Designing an antibody Fv against Aphanomyces stellatus Aste57867_24379

The target was the Aste57867_24379 protein of Aphanomyces stellatus, or possibly one domain of it. The site combined a helical surface, a few strand residues and a loop running to the end of the chain.

Target sequence: MEPMREYTVEDLLEAVKAGRVDNMQAIFDEGHADVNAEGKIMNDNGHEDSRTALAYACELGRNDAVTFLLSRDNIQVDFKCGKVR

Starting Fv: VH: EVQLQESGPSLVKPSQTLSLTCSVTGDVDDDDDWSWIRKFPGNKLEYMGYIESDGDTYYHPSLKSRISITRDTSKNQYYLQLNSVTTEDTATYYCASFDGDVWGAGTTVTVSS VL: DIVLTQSPATLSVTPGDSVSLSCRASQSVQLLLHWYQQKSHESPRLLIKYVKFSLSGIPSRFSGSGSGTDFTLSINSVETEDFGMYFCQQVYSLPFTFGGGTKLEIK

Predicted starting complex, target first:
Amino acid sequence: MEPMREYTVEDLLEAVKAGRVDNMQAIFDEGHADVNAEGKIMNDNGHEDSRTALAYACELGRNDAVTFLLSRDNIQVDFKCGKVR
Amino acid sequence: EVQLQESGPSLVKPSQTLSLTCSVTGDVDDDDDWSWIRKFPGNKLEYMGYIESDGDTYYHPSLKSRISITRDTSKNQYYLQLNSVTTEDTATYYCASFDGDVWGAGTTVTVSS
Amino acid sequence: DIVLTQSPATLSVTPGDSVSLSCRASQSVQLLLHWYQQKSHESPRLLIKYVKFSLSGIPSRFSGSGSGTDFTLSINSVETEDFGMYFCQQVYSLPFTFGGGTKLEIK
Repeated sequence: MEPMREYTVEDLLEAVKAGRVDNMQAIFDEGHADVNAEGKIMNDNGHEDSRTALAYACELGRNDAVTFLLSRDNIQVDFKCGKVR
Repeated sequence: EVQLQESGPSLVKPSQTLSLTCSVTGDVDDDDDWSWIRKFPGNKLEYMGYIESDGDTYYHPSLKSRISITRDTSKNQYYLQLNSVTTEDTATYYCASFDGDVWGAGTTVTVSS
Repeated sequence: DIVLTQSPATLSVTPGDSVSLSCRASQSVQLLLHWYQQKSHESPRLLIKYVKFSLSGIPSRFSGSGSGTDFTLSINSVETEDFGMYFCQQVYSLPFTFGGGTKLEIK
């Protein structure tokens, strides 16, 4: 593990929110990301909440992000992934 | 562990309203969303719609003019109404968790004069 | 609506055989495809979500593969308890839709 890049789980969640799979790829190319980490998001009501990237992508209907995350080796899919649109 | 059970009439006359209840028991998660699915004679499954934990709903476009999904959170009960039924609404009706992990046993409804 | 076409409609096998069930989508659903089993007089049972992720308690002889429009459920060494209907479901686009099913029956 090398300390060069400081991508956080919140950076991953922001890339998910923006639908930027290229940014998600860059975060995982750095090699330190935990695909299953929970991070803080601001929901549509303005309240702080906690999500994995996959749960957040599912909630937002970001199908390309969902597919990217499902392709990660150690992805956990046990959470309730509910909403499309 | 969560259990679902559908209840309601097994026979409904054409033009009437079909009303079904889904009762949810066990370790109920307040964040859960619940779906109604039906299976026609001939093994064709149709996703009818769902209700979210906040009360928002989705309905299949072909049913939108005559379907209603509602709830009573104090009883953990979820309701399906289907208005103006025809014989083509004859099916086994299921409630299920949104992600499909848990299904009720199903209730068969025949629409006939 | 996204149409899912399952083939064959009926698959007759002897216990111990290995089989593959096909599900083809009318447009890409990426990896957002689930598999269900339904035995006689039972409700559907979710076997596999998102193409390849087996639910807890599903025997390891069940596996899934595919992406986009072409998906396969494989059963390695069919057991007598496996006979019944199998359905695919896409969860890519509302309305979510199911395939027409494959009946797995004893030869």

Binder residues carry H: for the heavy chain or L: for the light chain, target residues have no prefix, and numbering is sequential along each chain rather than by an antibody scheme. All complexes were modeled, so the structures and binding outcomes are predictions, not measurements.

At the start, the light chain lay against Asn63, Val66, Thr67, Leu70, Ile75 and Val77, while the heavy chain met Gly82 and Lys83.

Trial 1. Lysine in place of L:Gln30, with leucine in place of L:Phe53, lowered predicted binding. The glutamine had hydrogen-bonded to Asp64 and Thr67, and the phenylalanine had covered Ile75 and Val77. The variant could not be placed reliably, so either lost polar pairing or reduced hydrophobic cover might have been responsible.

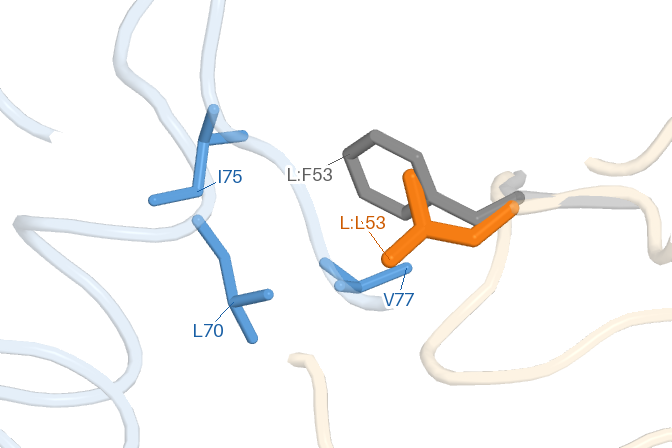
Leucine in place of L:Phe53, overlaid on the earlier pose near Leu70, Ile75 and Val77, with the old side chain gray, the new one orange and target residues blue. Only one of the repeated predictions is pictured each time, with dashes for its possible hydrogen bonds; the text counts only contacts that most of the models share.

Trial 2. With asparagine in place of H:Asp29 and tyrosine in place of L:Leu31, predicted recognition was poorer than in the starting design. The aspartate had no lasting contact, whereas the leucine had rested against Thr67 and Leu70. That made the bulkier tyrosine the likelier suspect, though no dependable pose emerged to show it.

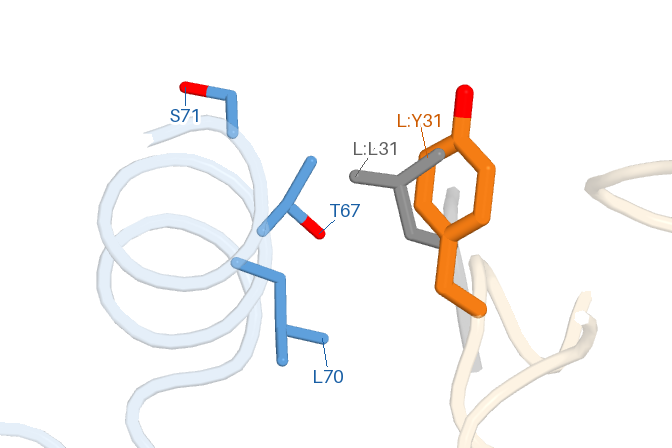
Tyrosine in place of L:Leu31, beside Thr67, Leu70 and Ser71.

Trial 3. Glycine in place of H:Asp99 and tryptophan in place of H:Asp101 were together predicted to favor binding. Neither aspartate had held on to the target, nor did the glycine, but the tryptophan settled against Lys80. H:Glu52 gained a salt bridge to Lys83, and L:Lys49 a hydrogen bond to the Phe79 backbone. Trading idle charges for a broad ring and a flexible residue plausibly helped CDR-H3 fit. Both mutations were carried forward.

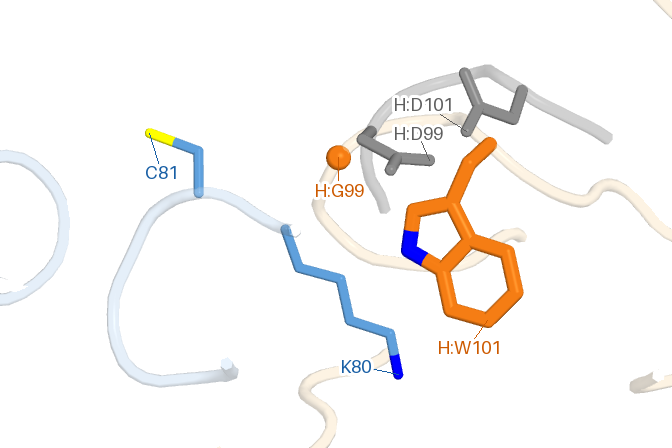
Tryptophan in place of H:Asp101 and glycine in place of H:Asp99, with Lys80 and Cys81.

Trial 4. With isoleucine in place of H:Phe98 and serine in place of L:Tyr50, the modeled association was far weaker than in the best design so far. The phenylalanine had only grazed Cys81 and Gly82, but the tyrosine had spanned Leu70, Val77 and Cys81. The variant's position was uncertain; a small, polar serine probably left that hydrophobic patch uncovered.

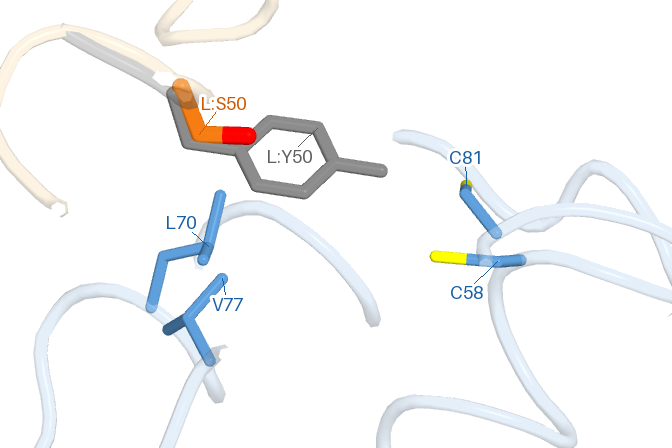
Serine in place of L:Tyr50, overlaid on the earlier pose near Cys58, Leu70, Val77 and Cys81.

Trial 5. The binder bearing valine in place of H:Asp31 and leucine in place of L:Tyr92 was predicted to engage less tightly. Valine removed a negative charge near Asp49 but found no stable partner. Leucine kept the tyrosine's packing and backbone hydrogen bond with Asn63 and added a backbone bond to Arg85. However, the binder shifted, losing the H:Asp32 salt bridge to Lys80 and the hold of L:Lys49 on Phe79, which may have outweighed the gains.

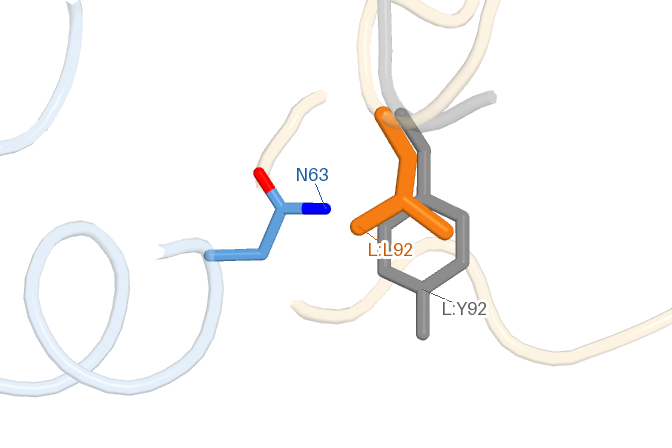
Leucine in place of L:Tyr92, beside Asn63.

Trial 6. The variant with glutamate in place of H:Asp33 and aspartate in place of L:Phe53 was a much weaker binder by prediction. H:Asp33 had by now only brushed Lys83 and Val84, while the phenylalanine still covered Ile75 and Val77. No trustworthy complex resulted, but a carboxylate against those hydrocarbon side chains would shed water with little in return.

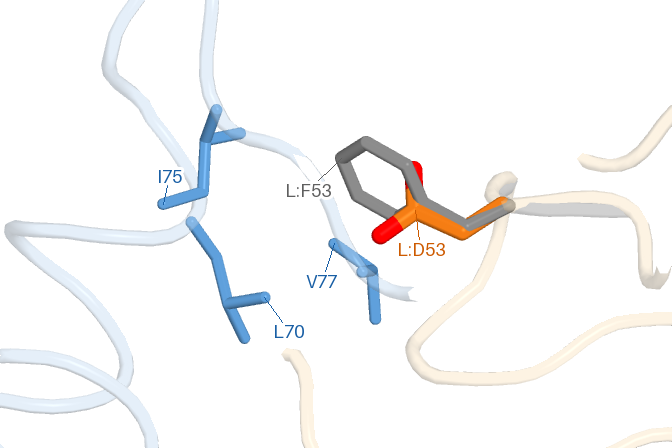
Aspartate in place of L:Phe53, overlaid on the earlier pose near Leu70, Ile75 and Val77.

Trial 7. Tyrosine in place of L:Leu31, this time alone, sharply lowered predicted binding. The leucine's fit against Thr67 and Leu70 gave way to a complex with no settled arrangement. This isolated the mutation as harmful in the model, perhaps because the helix face left too little room for a rigid ring.

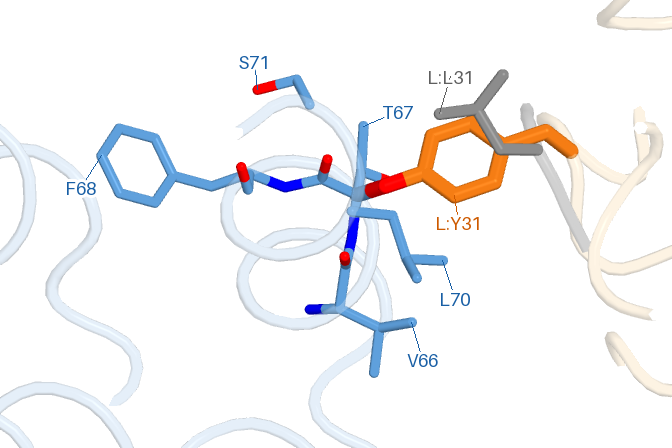
Tyrosine in place of L:Leu31, with Val66, Thr67, Phe68, Leu70 and Ser71.

Trial 8. With alanine in place of H:Asp33 and phenylalanine in place of L:Tyr50, predicted recognition improved over the best design so far. Alanine skimmed Gly82, replacing the aspartate's faint touch on Lys83 and Val84. The ring kept Leu70 and Val77 and exchanged Cys81 for Val84, while a shift in pose brought H:Phe98 onto Val84 and Arg85. Shedding an underused charge and a hydroxyl may have allowed closer nonpolar packing, despite a lost salt bridge to Lys80. Both mutations stayed.

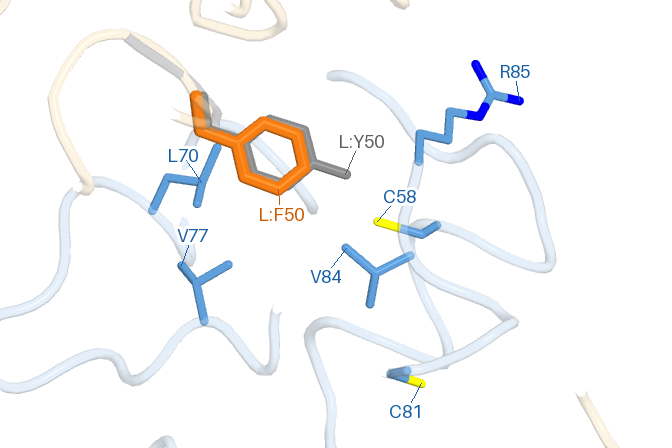
Phenylalanine in place of L:Tyr50, among Cys58, Leu70, Val77, Cys81, Val84 and Arg85.

Trial 9. Leucine in place of L:Phe50, paired with arginine in place of L:Ser54, had an unfavorable predicted effect. Of the ring's partners, Leu70, Val77 and Val84, leucine retained only Leu70. The serine had scarcely reached Phe79, and arginine found nothing to hold. Leucine seemed too small for the patch, although its effect was not isolated.

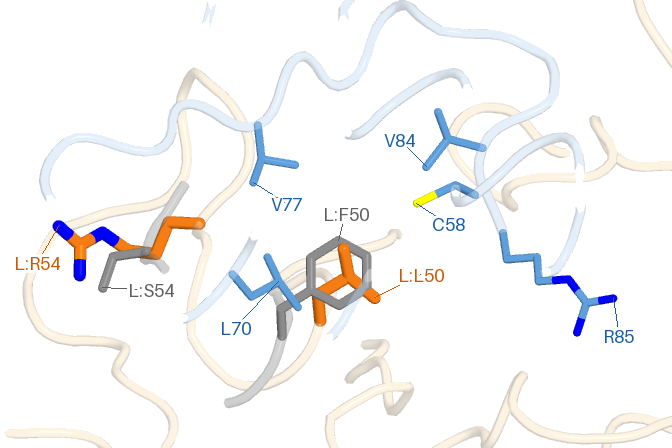
Leucine in place of L:Phe50 and arginine in place of L:Ser54, with Cys58, Leu70, Val77, Val84 and Arg85.

Trial 10. With tyrosine in place of H:Trp101 and glutamate in place of L:Val91, the computed association was weaker. Tyrosine kept the tryptophan's contact with Phe79 but traded Lys80 for Gly82. The valine had pressed against Arg85 and bonded to it through the backbone; glutamate, despite its complementary charge, only glanced off Asn63. L:His34 also lost its hydrogen bond to Arg85, suggesting a loosened grip on the target's last residue.

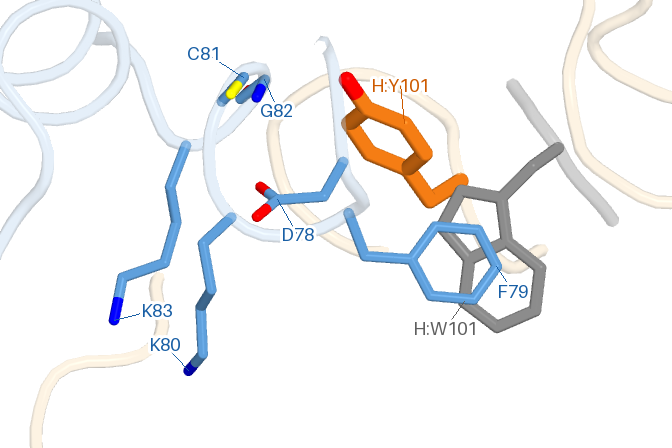
Tyrosine in place of H:Trp101, beside the stretch from Asp78 to Lys83.

Trial 11. The binder bearing phenylalanine in place of L:Leu31 and isoleucine in place of L:Ser54 was expected to engage far less tightly. Leucine had fitted against Thr67 and Leu70, and serine had been marginal at Phe79. The variant had no convincing pose. Its resemblance to the tyrosine trials suggested that ring bulk at position 31, more than a hydroxyl, was the difficulty, though isoleucine may have contributed.

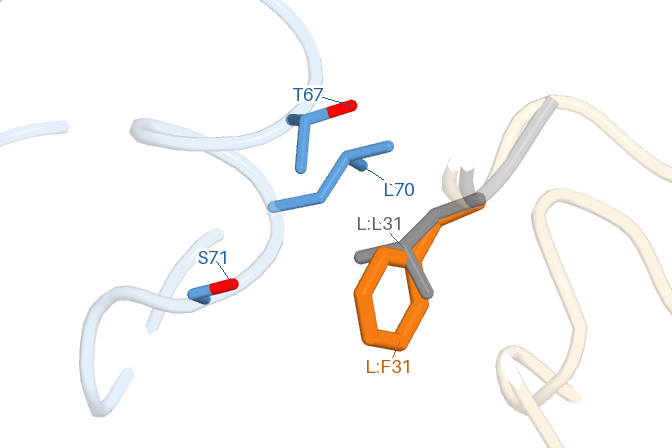
Phenylalanine in place of L:Leu31, overlaid on the earlier pose near Thr67, Leu70 and Ser71.

Trial 12. The variant with methionine in place of H:Phe98 was a stronger predicted binder than the best design so far. The ring had lain against Val84 and Arg85, whereas methionine met Lys83 and Val84. H:Asp32 regained its salt bridge to Lys80, and the L:Lys49 hydrogen bond moved from the Arg85 backbone to that of Cys81. An aliphatic side chain probably accommodated the loop better than a flat ring. Methionine was kept.

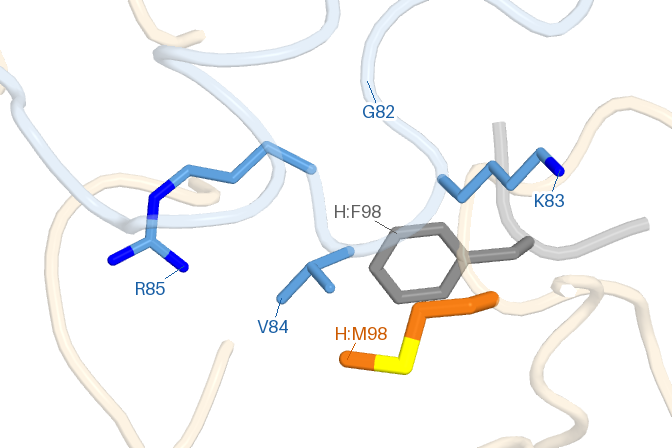
Methionine in place of H:Phe98, with Gly82, Lys83, Val84 and Arg85.

Trial 13. Serine in place of H:Asp31 and leucine in place of L:Phe50 greatly lowered predicted binding. The aspartate, though close to Asp49, had formed a salt bridge with Arg51 and leaned on Lys83; serine managed only a hydrogen bond to Arg51. The phenylalanine had reached Cys58, Val66, Leu70 and Val77, and leucine again kept just Leu70. Both the charge pairing and the hydrophobic core appeared to suffer.

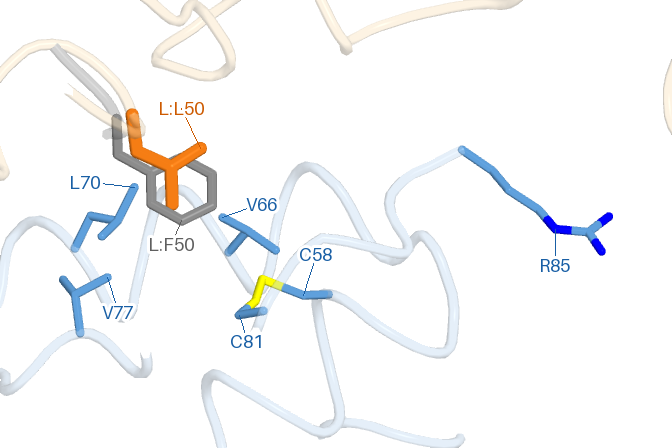
Leucine in place of L:Phe50, among Cys58, Val66, Leu70, Val77, Cys81 and Arg85.

Trial 14. With glutamate in place of H:Asp32 and glycine in place of L:Phe50, predicted recognition was far poorer. The aspartate had paired with Lys80 and Lys83, and the ring had filled the patch around Leu70. Modeling gave no clear placement. Glycine presumably left a cavity, and the longer acid may also have fitted less well.

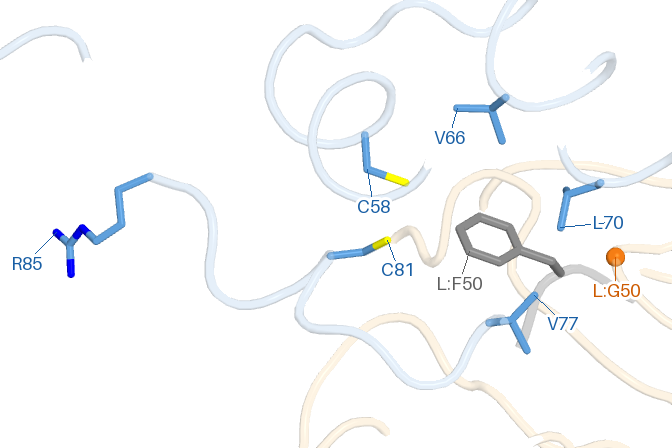
Glycine in place of L:Phe50, with Cys58, Val66, Leu70, Val77, Cys81 and Arg85.

Trial 15. Tyrosine in place of L:Leu32, with serine in place of L:Lys49, was predicted to be strongly unfavorable. Tyrosine preserved the leucine's contacts with Asn63 and Val66, adding Val84 and a hydrogen bond to Asn63. Serine, however, lost the framework lysine's bond to the Cys81 backbone and hardly reached Val77. The binder moved, parting H:Trp101 from Lys80 and L:Gln30 from Asp64. The new contacts apparently did not repay those displaced.

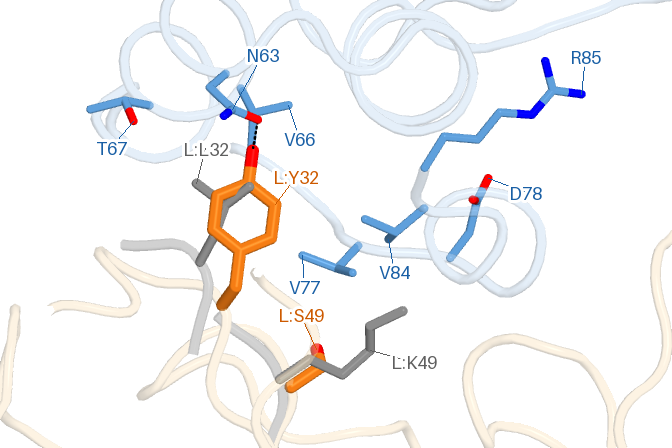
Tyrosine in place of L:Leu32 and serine in place of L:Lys49, with Asn63, Val66, Thr67, Val77, Asp78, Val84 and Arg85.

Trial 16. With leucine in place of H:Met98 and alanine in place of L:Leu55, the modeled association was stronger than in the best design so far. Position 98 kept Val84 and exchanged Lys83 for Arg85, while alanine gave up the contact L:Leu55 had made with Phe79. H:Asp27 took over the Lys80 salt bridge from H:Asp32, and H:Ala33 formed a main-chain hydrogen bond with Gly82. Together the mutations may have let the target's loop reseat against CDR-H1. Both were retained.

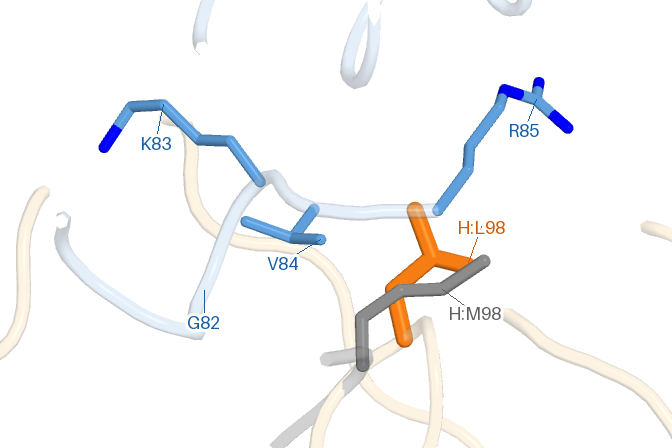
Leucine in place of H:Met98, with Gly82, Lys83, Val84 and Arg85.

Trial 17. The binder bearing leucine in place of H:Asp32 was predicted to engage less tightly. Leucine kept the contact with Gly82 but could not reproduce the salt bridge to Lys83, and H:Asp27 lost Lys80 as well. This single mutation suggested that packing could not substitute for a well-placed charge beside these lysines.

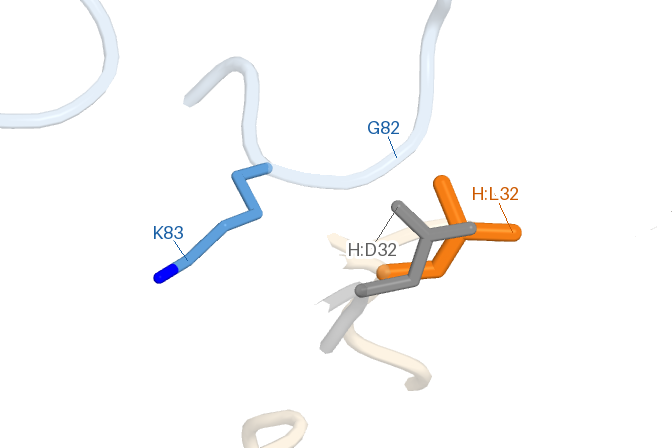
Leucine in place of H:Asp32, beside Gly82 and Lys83.

Trial 18. The variant with glutamate in place of H:Asp32 and arginine in place of H:Ser97 was a far weaker predicted binder. Glutamate lost the Lys83 salt bridge and only skirted Lys80, Cys81 and Gly82, while arginine abandoned the serine's contact with Cys81. H:Asp29 and H:Asp31 also let go of Lys83, which paired with H:Glu52 instead. A longer acid, or a bulky cation near a basic loop, could have disrupted the network.

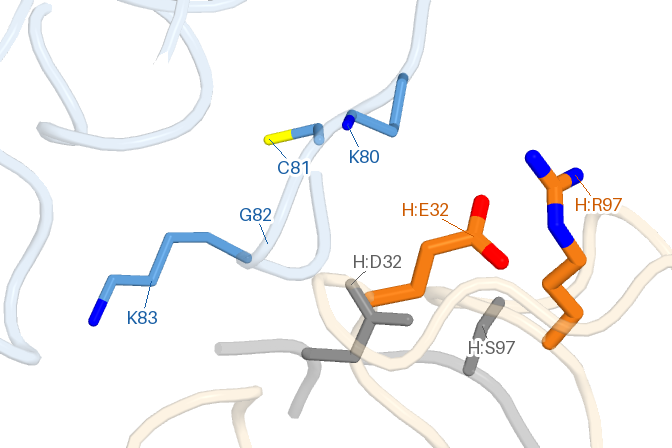
Glutamate in place of H:Asp32 and arginine in place of H:Ser97, with Lys80, Cys81, Gly82 and Lys83.

The best design overall came from trial 16, with a confidently modeled interface and predicted binding far better than at the start. It differed from the starting Fv at H:Ala33, H:Leu98, H:Gly99, H:Trp101, L:Phe50 and L:Ala55.

Final Fv: VH: EVQLQESGPSLVKPSQTLSLTCSVTGDVDDDDAWSWIRKFPGNKLEYMGYIESDGDTYYHPSLKSRISITRDTSKNQYYLQLNSVTTEDTATYYCASLGGWVWGAGTTVTVSS VL: DIVLTQSPATLSVTPGDSVSLSCRASQSVQLLLHWYQQKSHESPRLLIKFVKFSASGIPSRFSGSGSGTDFTLSINSVETEDFGMYFCQQVYSLPFTFGGGTKLEIK

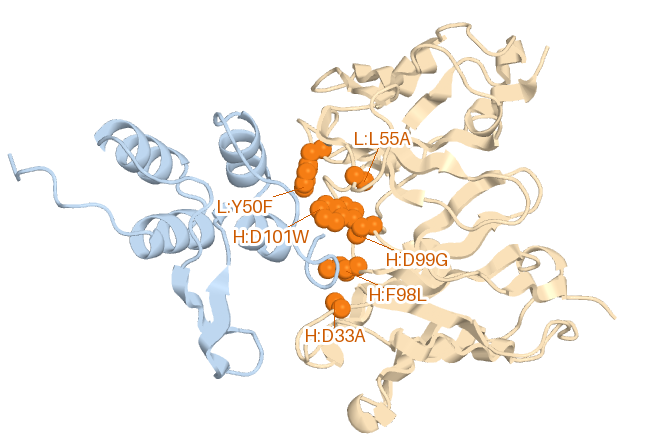
The whole final complex, with the target pale blue, the binder pale orange and side chains that differ from the start as orange spheres.

On the light chain, the predictions favored aromatic cover for the target's hydrophobic patch: L:Phe50 against Cys58, Leu70, Val77 and Phe79, and L:Phe53 against Leu70, Ile75 and Val77. The helix face suited compact L:Leu31 and L:Leu32, flanked by hydrogen bonds from L:Gln30 to Asp64 and Thr67 and from the L:Tyr92 backbone to Asn63. Long, positive L:Lys49 reached Asp78 and the Val77 backbone.

On the heavy chain, they favored short acids at H:Asp27, H:Asp29, H:Asp31 and H:Asp32, which collectively paired with Lys80, Lys83 and Arg51. Small H:Ala33 and H:Gly99 bonded backbone to backbone with Gly82 and Val84. Aliphatic H:Leu98 joined L:Val91 and L:Phe96 around Arg85, and broad H:Trp101 covered Phe79, Cys81 and Val84.

The clearest things to avoid, each predicted from a single mutation, were tyrosine in place of L:Leu31 and leucine in place of H:Asp32. Paired mutations argued less directly against smaller side chains at L:Phe50 or L:Phe53, a longer acid at H:Asp32, and new charges at L:Val91 or H:Ser97.